Target, a putative zinc ribbon domain-containing protein from unclassified candidate division Zixibacteria: MPTSICKACARLMKEKEDFPRGNFDSDYCASCVDHKGNLKPRDIIRVNMIRYRVNNTGVSEEEAAEIVDNLMRSLPAWNKPKTPTT

Starting antibody Fv: VH: EVQLQQSGAELVKPGSSVKISCKTSGDTSTFSYSNWVKQSHGKSLEWIGNIFIKTDKIRYNQKFKGKATLTVDKSSSTAYIQLNSLTSEDSAVYYCARLYISPNPGPNFLKTYWGQGTTLTVSS VL: DIVMTQSPASLSASVGDTVTITCRASEFIFNTLTWYQQKQGGSPQLLVYAASHLADAVPSRFSGSGSGTQFSLKINRLQPEDFGTYYCQHRKNGPTAFGGGTKLEIK

Co-folded model of the target and the binder:
Amino acid sequence: MPTSICKACARLMKEKEDFPRGNFDSDYCASCVDHKGNLKPRDIIRVNMIRYRVNNTGVSEEEAAEIVDNLMRSLPAWNKPKTPTT
Amino acid sequence: EVQLQQSGAELVKPGSSVKISCKTSGDTSTFSYSNWVKQSHGKSLEWIGNIFIKTDKIRYNQKFKGKATLTVDKSSSTAYIQLNSLTSEDSAVYYCARLYISPNPGPNFLKTYWGQGTTLTVSS
Amino acid sequence: DIVMTQSPASLSASVGDTVTITCRASEFIFNTLTWYQQKQGGSPQLLVYAASHLADAVPSRFSGSGSGTQFSLKINRLQPEDFGTYYCQHRKNGPTAFGGGTKLEIK
Repeated sequence: MPTSICKACARLMKEKEDFPRGNFDSDYCASCVDHKGNLKPRDIIRVNMIRYRVNNTGVSEEEAAEIVDNLMRSLPAWNKPKTPTT
Repeated sequence: EVQLQQSGAELVKPGSSVKISCKTSGDTSTFSYSNWVKQSHGKSLEWIGNIFIKTDKIRYNQKFKGKATLTVDKSSSTAYIQLNSLTSEDSAVYYCARLYISPNPGPNFLKTYWGQGTTLTVSS
Repeated sequence: DIVMTQSPASLSASVGDTVTITCRASEFIFNTLTWYQQKQGGSPQLLVYAASHLADAVPSRFSGSGSGTQFSLKINRLQPEDFGTYYCQHRKNGPTAFGGGTKLEIK
């Protein structure tokens, strides 16, 4: 199986279920797109990224937000002009 | 590679204070926690507290408030624990441990590195 | 405060055996559980984080499972180097605590 990095949340995509609609060419993981295949709003993805860290590493919500906000500033989906392409 | 080197063993008298150091080398990330852990002879590990390096927020186990003071000197990459009003109950091995949270949630999402331990003996 | 109850406190086993160590949290901790190994004379070493993810360089004969309040560490085909003391630790937001430890001795 090919592996890639989600351009919206940096999640490693290595299993079939990680890719939306089985599209192995997707820039985004299945959890970052809605039922129509569109990229979810930034704030929704941010909340999910924070929750994942809190629930799996036990860092506080505030500390998880520091990590997540720093990461998101460097990701392709969010370091572009206001209208990201898919 | 991240390595933690602690200061040497201490033999001290009751009522005194001691400051144990923990120098980190090979560290490039501030998304980490500097932790201190106590292990009395033949007993379990006890978490003393930590500092989140990015924000300097400090947390203590309630049991160690007033006993322990945690600090970090970022310029020397050195963490410290100061233990006050020492008694024989404070005799233990003290470990520093550095916990790293990777920005990326992949295989190396969480890593921990431990110092070698510092033996503190409080003897009259 | 979240209490971690680890069992058994000690365990005798032979090389080649399969053993399971359990850890129960007094409150729901999601997957914020780590397992450590401490060999005699050494510092603790990370084995498992997030309940089930093996740390780097840890042999695949180790496996962690569970979520919420009930967690297990399983060691298949015990090797001589696996004997020592095992600790769980919760990492849920706030103060953290270790379990009481499980001493795994050669029989």

The site centred on two helical stretches of the target, Tyr52 to Thr57 and Glu62 to Leu71, and the Gly58–Val59–Ser60 loop between them, with Ala10 and Arg11 at one edge. In the starting design, heavy-chain CDR-H1 and CDR-H2 faced the second helix, CDR-H3 reached across both, and the light chain covered Asn55 to Ser60. Residues are numbered sequentially along each chain, not by an antibody scheme. All structures and effects described here are predictions from modelling, and none has been checked by experiment.

Round 1 combined heavy-chain P105V with light-chain R91Y/K92R and was predicted to be severely damaging. Heavy-chain Pro105 had rested on target Arg11 and Tyr52, while light-chain Arg91 hydrogen-bonded to the target's Thr57 backbone and Lys92 only grazed Gly58. The variant could not be placed reliably, so the fault could not be traced to one mutation.

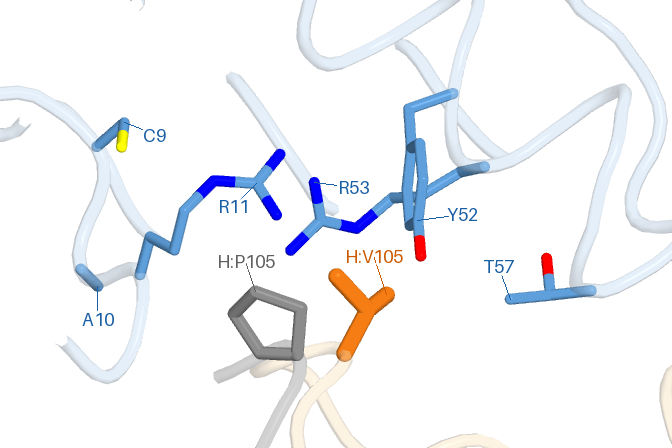
Heavy-chain P105V near target Arg11 and Tyr52, with the old side chain in gray, the new one in orange and target residues in blue. Here and below, any dashes link polar atoms that lie close in one sampled model; the text follows the consensus of the predictions, so the two can differ.

In round 2, light-chain N93S was predicted to be tolerated, with no clear change. Serine kept the backbone hydrogen bond to target Gly58 but gave up the asparagine's contact with Ser60, suggesting that the main chain mattered more here than the side chain. The starting design remained the current lead.

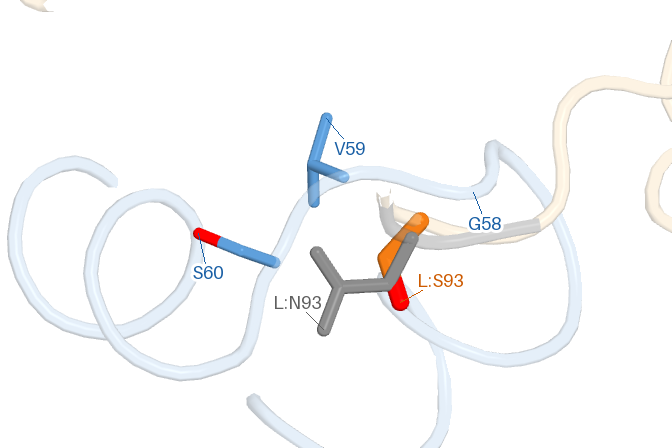
Light-chain N93S beside target Gly58, Val59 and Ser60.

Heavy-chain F109Y with light-chain I29H/F30W, in round 3, was predicted to be damaging. Heavy-chain Phe109 had lain against target Tyr52, Arg53 and Thr57, whereas tyrosine found no stable contact, perhaps because its hydroxyl fitted poorly. In the light chain, Trp30 still met target Asn55, but His29 lost the faint touch isoleucine had made there. Neighbouring Asn31 and Thr32 also let go of target Asn56 and Asn55, respectively.

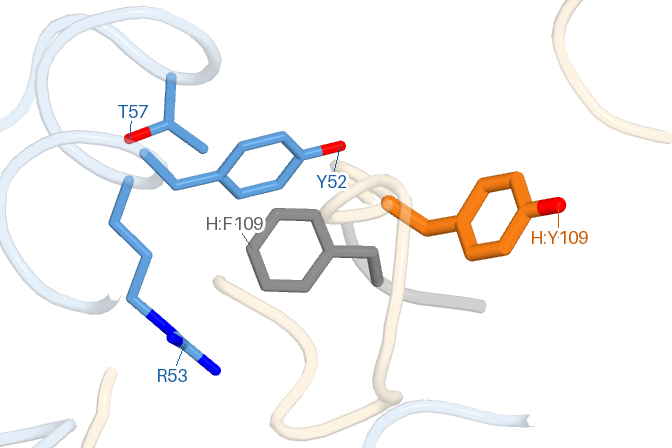
Heavy-chain F109Y with target Tyr52, Arg53 and Thr57.

Round 4 brought heavy-chain Y33V/N104D and light-chain N93G, a set predicted to be very damaging. Heavy-chain Tyr33 had covered target Val59 and hydrogen-bonded to Glu63, which valine's side chain cannot do. Heavy-chain Asn104 had only brushed target Ala10, Arg53 and Leu71, and light-chain Asn93 had held the Gly58 loop. No dependable pose emerged to show which change mattered most.

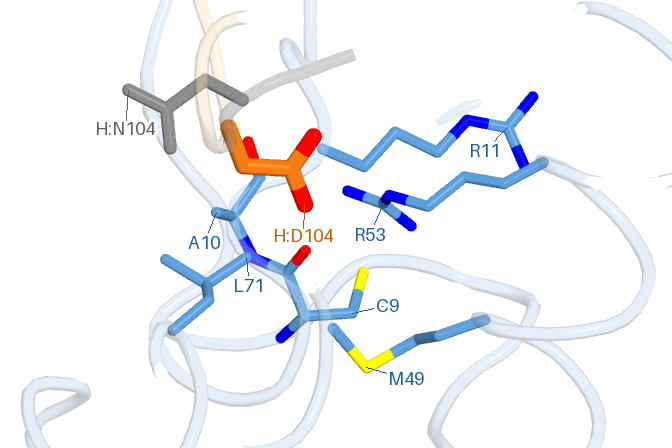
Heavy-chain N104D, laid onto the earlier design's pose, near target Ala10, Arg53 and Leu71.

On its own in round 5, heavy-chain Y33T was predicted to be damaging. Threonine kept neither the packing on target Val59 and Glu63 nor the hydrogen bond to Glu63, probably because it is too short. The salt bridge from heavy-chain Arg59 to Glu63 also disappeared, as did heavy-chain Ile101's contact with target Thr57 and light-chain Asn31's hydrogen bond to target Asn56. The tyrosine thus seemed to support the interface around it.

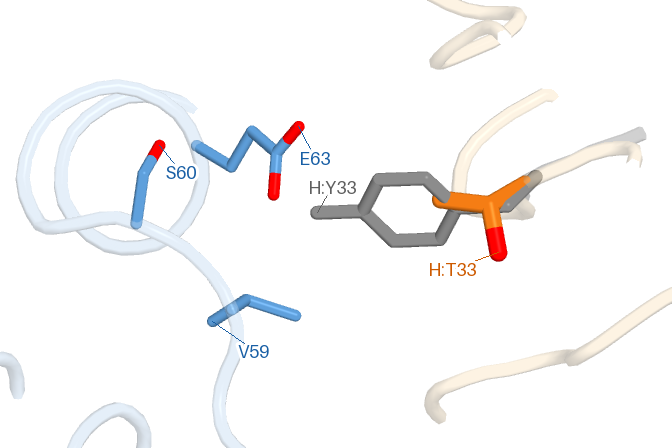
Heavy-chain Y33T opposite target Val59, Ser60 and Glu63.

For round 6, heavy-chain F109I with light-chain N31Y/R91E was predicted to be highly damaging. These positions had all gripped the target's first helix: heavy-chain Phe109 at Tyr52, Arg53 and Thr57, light-chain Asn31 at Asn55 and Asn56, and light-chain Arg91 at the Thr57 backbone. Carbonyls at the end of a helix tend to disfavor a nearby glutamate, but without a credible pose this was only a possible cause.

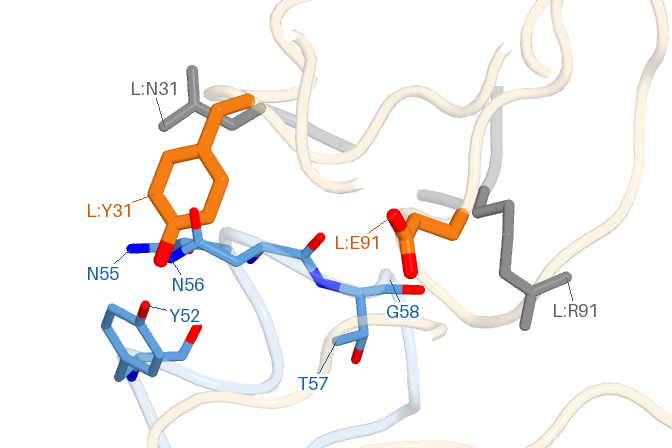
Light-chain N31Y/R91E, laid onto the earlier design's pose, beside target Asn55 to Gly58.

Round 7, heavy-chain Y33F/F52N/P103T, was predicted to be damaging. Phe33 still touched target Glu63 but had no hydroxyl to bond with it and no longer reached Val59. Asn52 lost the phenylalanine's packing on Glu63. Thr103 lacked the proline's backbone hydrogen bond to target Arg53 and merely skimmed Ile67 and Leu71. The binder shifted, pulling heavy-chain Phe109 off its patch.

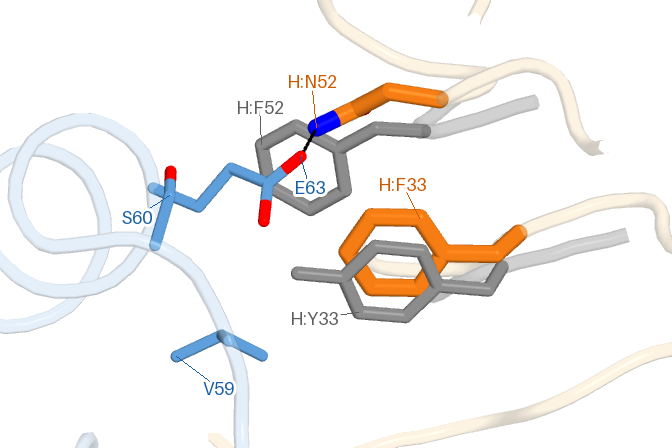
Heavy-chain Y33F/F52N near target Val59, Ser60 and Glu63.

In round 8, light-chain T32A was predicted to be advantageous. Threonine had pressed against target Asn55 through Gly58, while alanine packed only on Thr57 and formed a backbone hydrogen bond with Asn55. Light-chain Arg91 gained packing on target Gly58, and Asn93 a hydrogen bond to the target's Glu61 backbone. Removing the branched side chain probably let the light chain settle more closely on the helix end. This variant became the current lead.

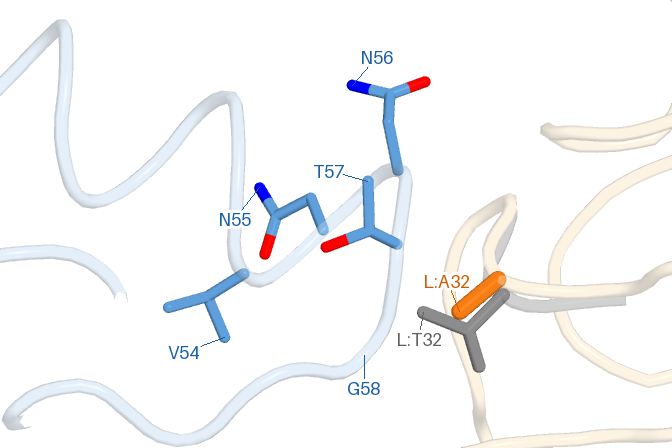
Light-chain T32A against target Val54 to Gly58.

Round 9 added heavy-chain P103K/F109I and light-chain R91F, which together were predicted to be advantageous. Heavy-chain Lys103 kept the proline's backbone bond to target Arg53 and its contact with Leu71, added packing on Ile67 and Asn70, and hydrogen-bonded to Asn70. Lysine plausibly suited this spot because its long hydrocarbon stem can lie on nonpolar residues while its tip meets a polar one. Heavy-chain Ile109 held target Tyr52 and Thr57 but not Arg53, and light-chain Phe91 stayed on Gly58 without arginine's bond to Thr57. Light-chain Asn31 lost its hold on target Asn56, and Gly94 a backbone bond to Gly58. The gain could not be assigned to any one mutation, and all three passed into the current lead.

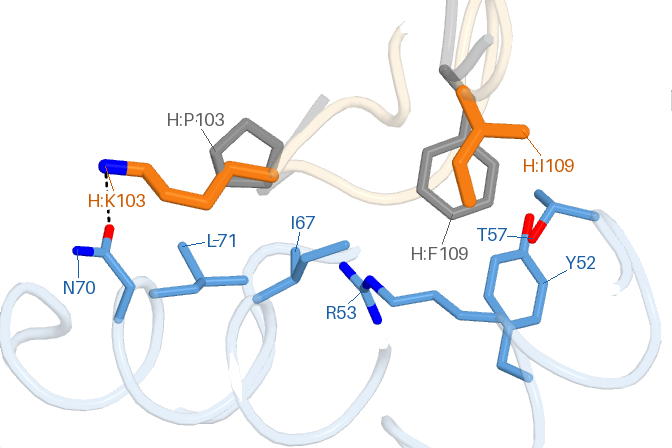
Heavy-chain P103K/F109I with target Tyr52, Arg53, Thr57, Ile67, Asn70 and Leu71.

Heavy-chain K54P with light-chain F30Y/G94S was predicted to be damaging in round 10. Heavy-chain position 54 went from grazing target Glu66 to grazing Asn70. Light-chain Tyr30 lost the contact with target Asn55, and position 94 made no lasting contact before or after. The pose slid, with heavy-chain Tyr33 bonding to target Glu66 instead of Glu63, Tyr33 and Phe52 picking up Ile67, and heavy-chain Thr55 leaving Glu66.

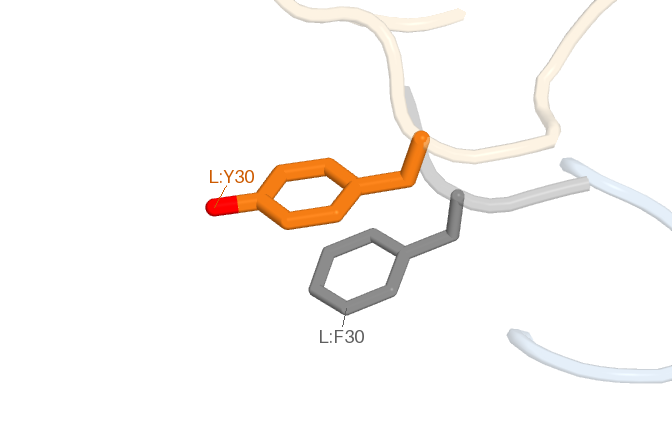
Light-chain F30Y, with the old binder laid onto the new pose and no target residue close enough to draw.

Round 11 paired heavy-chain S34M with light-chain F30Y/G94S and was predicted to be damaging too. Light-chain Tyr30 stayed on target Asn55, and neither of the other mutated positions engaged the target. Heavy-chain Tyr33 gained a bond to the target's Ser60 backbone and Lys54 settled on Glu66, but heavy-chain Ile101 and Leu110 and light-chain Ala32 all came off target Thr57. The harm therefore appeared to be indirect.

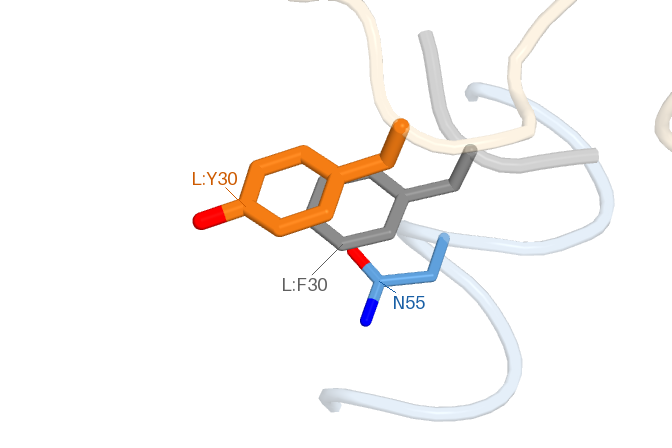
Light-chain F30Y next to target Asn55.

Alone in round 12, light-chain F30Y was predicted to be tolerated, leaving the design about level. Tyrosine lay on target Asn55 just as phenylalanine had, so it was unlikely to have caused the two preceding setbacks by itself. The current lead kept Phe30.

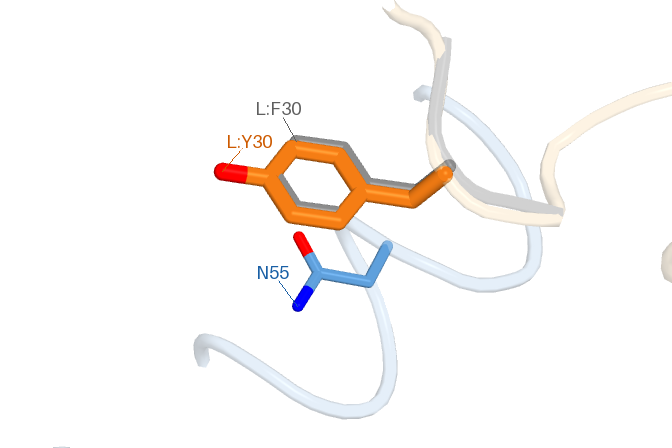
Light-chain F30Y and target Asn55.

Round 13 introduced heavy-chain F31Y and light-chain A32T/F91Q, and the combination was predicted to be damaging. Heavy-chain Tyr31 retained the packing on target Ile67 and Asn70 and added a hydrogen bond to Asn70. However, light-chain Thr32 touched target Asn55, Asn56 and Gly58 without alanine's backbone bond or Thr57 contact, consistent with round 8. Light-chain Gln91 made only glancing contact where the ring had covered Gly58, and heavy-chain Lys54 replaced Thr55 on target Glu66.

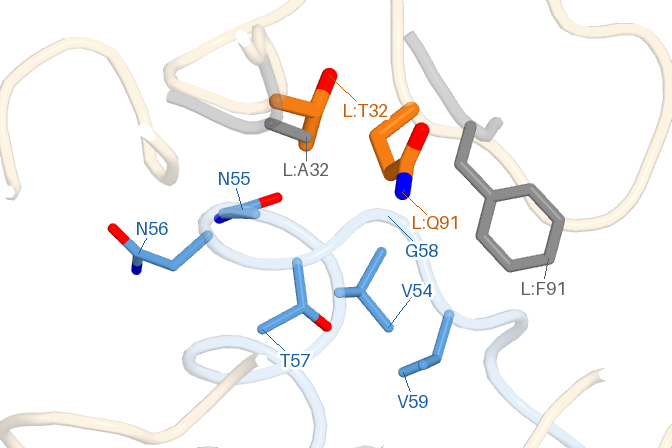
Light-chain A32T/F91Q beside target Val54 to Val59.

In round 14, heavy-chain K54Y/K103F with light-chain F91Y was predicted to be strongly damaging. The antibody took up a different pose, with heavy-chain Tyr54 leaving the vicinity of target Glu66 for Asn70, Leu71 and Ser74. Heavy-chain Phe103 packed on target Met49, Arg53 and Ile67 but made neither of lysine's hydrogen bonds, and light-chain Tyr91 lost Gly58. The new contacts evidently did not make up for the original arrangement.

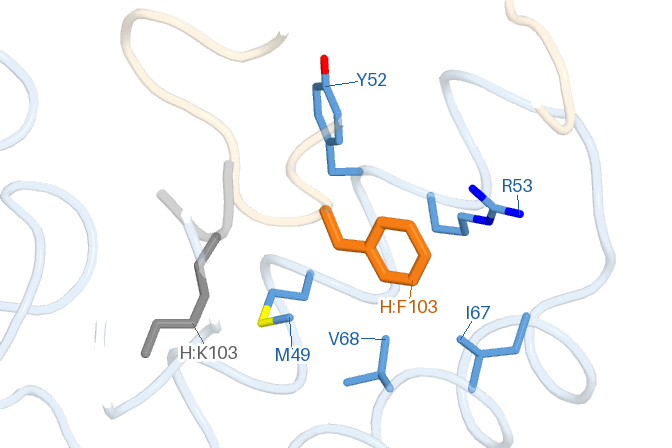
Heavy-chain K103F, with the old binder laid onto the new pose, near target Met49, Arg53 and Ile67.

Light-chain G94S, the only mutation in round 15, was predicted to be damaging. Neither residue held the target steadily, so direct contacts did not explain the result. Heavy-chain Leu110 and light-chain Ala32 lost target Thr57, as in round 11, while heavy-chain Phe52 and Lys54 gained contacts with Ile67 and Glu66. Glycine may allow a CDR-L3 backbone shape that serine resists.

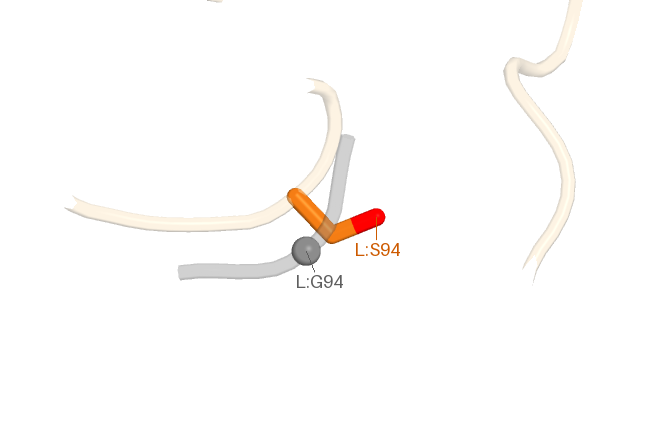
Light-chain G94S, with no target residue near enough to be drawn.

Round 16, heavy-chain K54P alone, was predicted to be damaging. Proline sat more firmly on target Glu66 than lysine had, and heavy-chain Phe52 and Ile109 gained contacts with Ile67 and Asn56. But heavy-chain Leu110 left target Thr57, and light-chain Phe30 left Asn55, where Asn31 traded its backbone-to-backbone bond for a side-chain one. Proline may have reshaped CDR-H2, and it also removed a positive charge near an acidic surface.

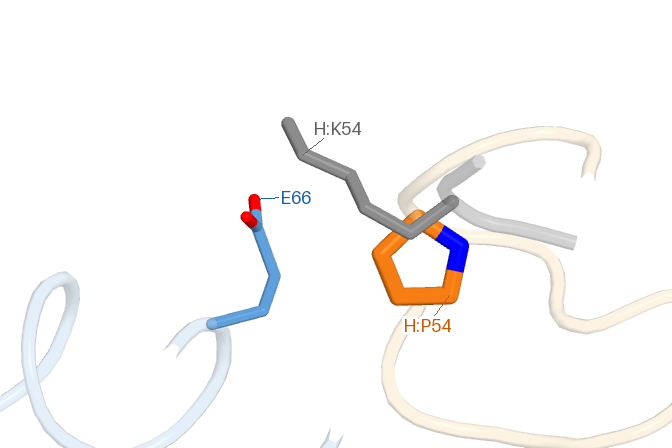
Heavy-chain K54P next to target Glu66.

The best design overall came from round 9 and carried heavy-chain P103K/F109I and light-chain T32A/R91F. It was predicted to improve on the start, with moderate confidence in its modelled interface.

Its sequence: VH: EVQLQQSGAELVKPGSSVKISCKTSGDTSTFSYSNWVKQSHGKSLEWIGNIFIKTDKIRYNQKFKGKATLTVDKSSSTAYIQLNSLTSEDSAVYYCARLYISKNPGPNILKTYWGQGTTLTVSS VL: DIVMTQSPASLSASVGDTVTITCRASEFIFNALTWYQQKQGGSPQLLVYAASHLADAVPSRFSGSGSGTQFSLKINRLQPEDFGTYYCQHFKNGPTAFGGGTKLEIK

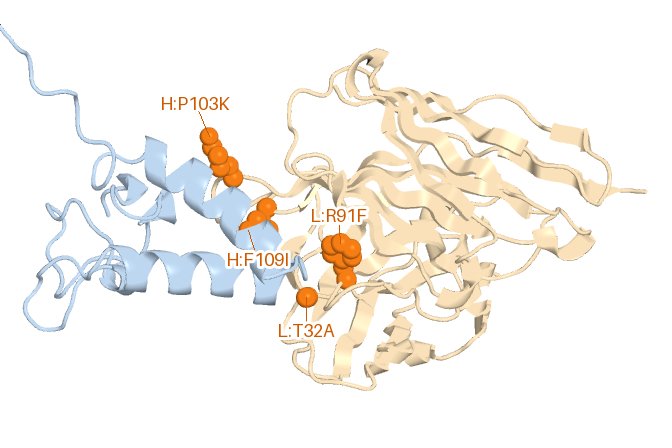
The final complex, with the target in pale blue, the binder in pale orange and the side chains that differ from the start as orange spheres.

On the target's second helix, the predictions favored holding Glu63 with heavy-chain Tyr33, Phe52 and Arg59, which supplied a hydrogen bond, aromatic packing and a counter-charge. Target Ile67, Asn70 and Leu71 were well served by nonpolar surface from heavy-chain Phe31 and Ile101 and by the long, polar-tipped Lys103, although the lysine's benefit was never isolated. Heavy-chain Pro105 covered the edge at target Ala10, Arg11 and Tyr52.

Around target Asn55 to Gly58, the models favored close backbone pairing through light-chain Asn31 and a small residue, alanine, at light-chain position 32. Target Thr57 was enclosed by that alanine and the aliphatic heavy-chain Ile101, Ile109 and Leu110, and light-chain Phe91 covered Gly58. Light-chain position 30 accepted phenylalanine or tyrosine, and position 93 asparagine or serine. The predictions argued against a short side chain at heavy-chain 33, proline at heavy-chain 54, threonine at light-chain 32 and serine in place of light-chain Gly94. Extra contacts on the second helix did not pay off when the packing around target Thr57 loosened.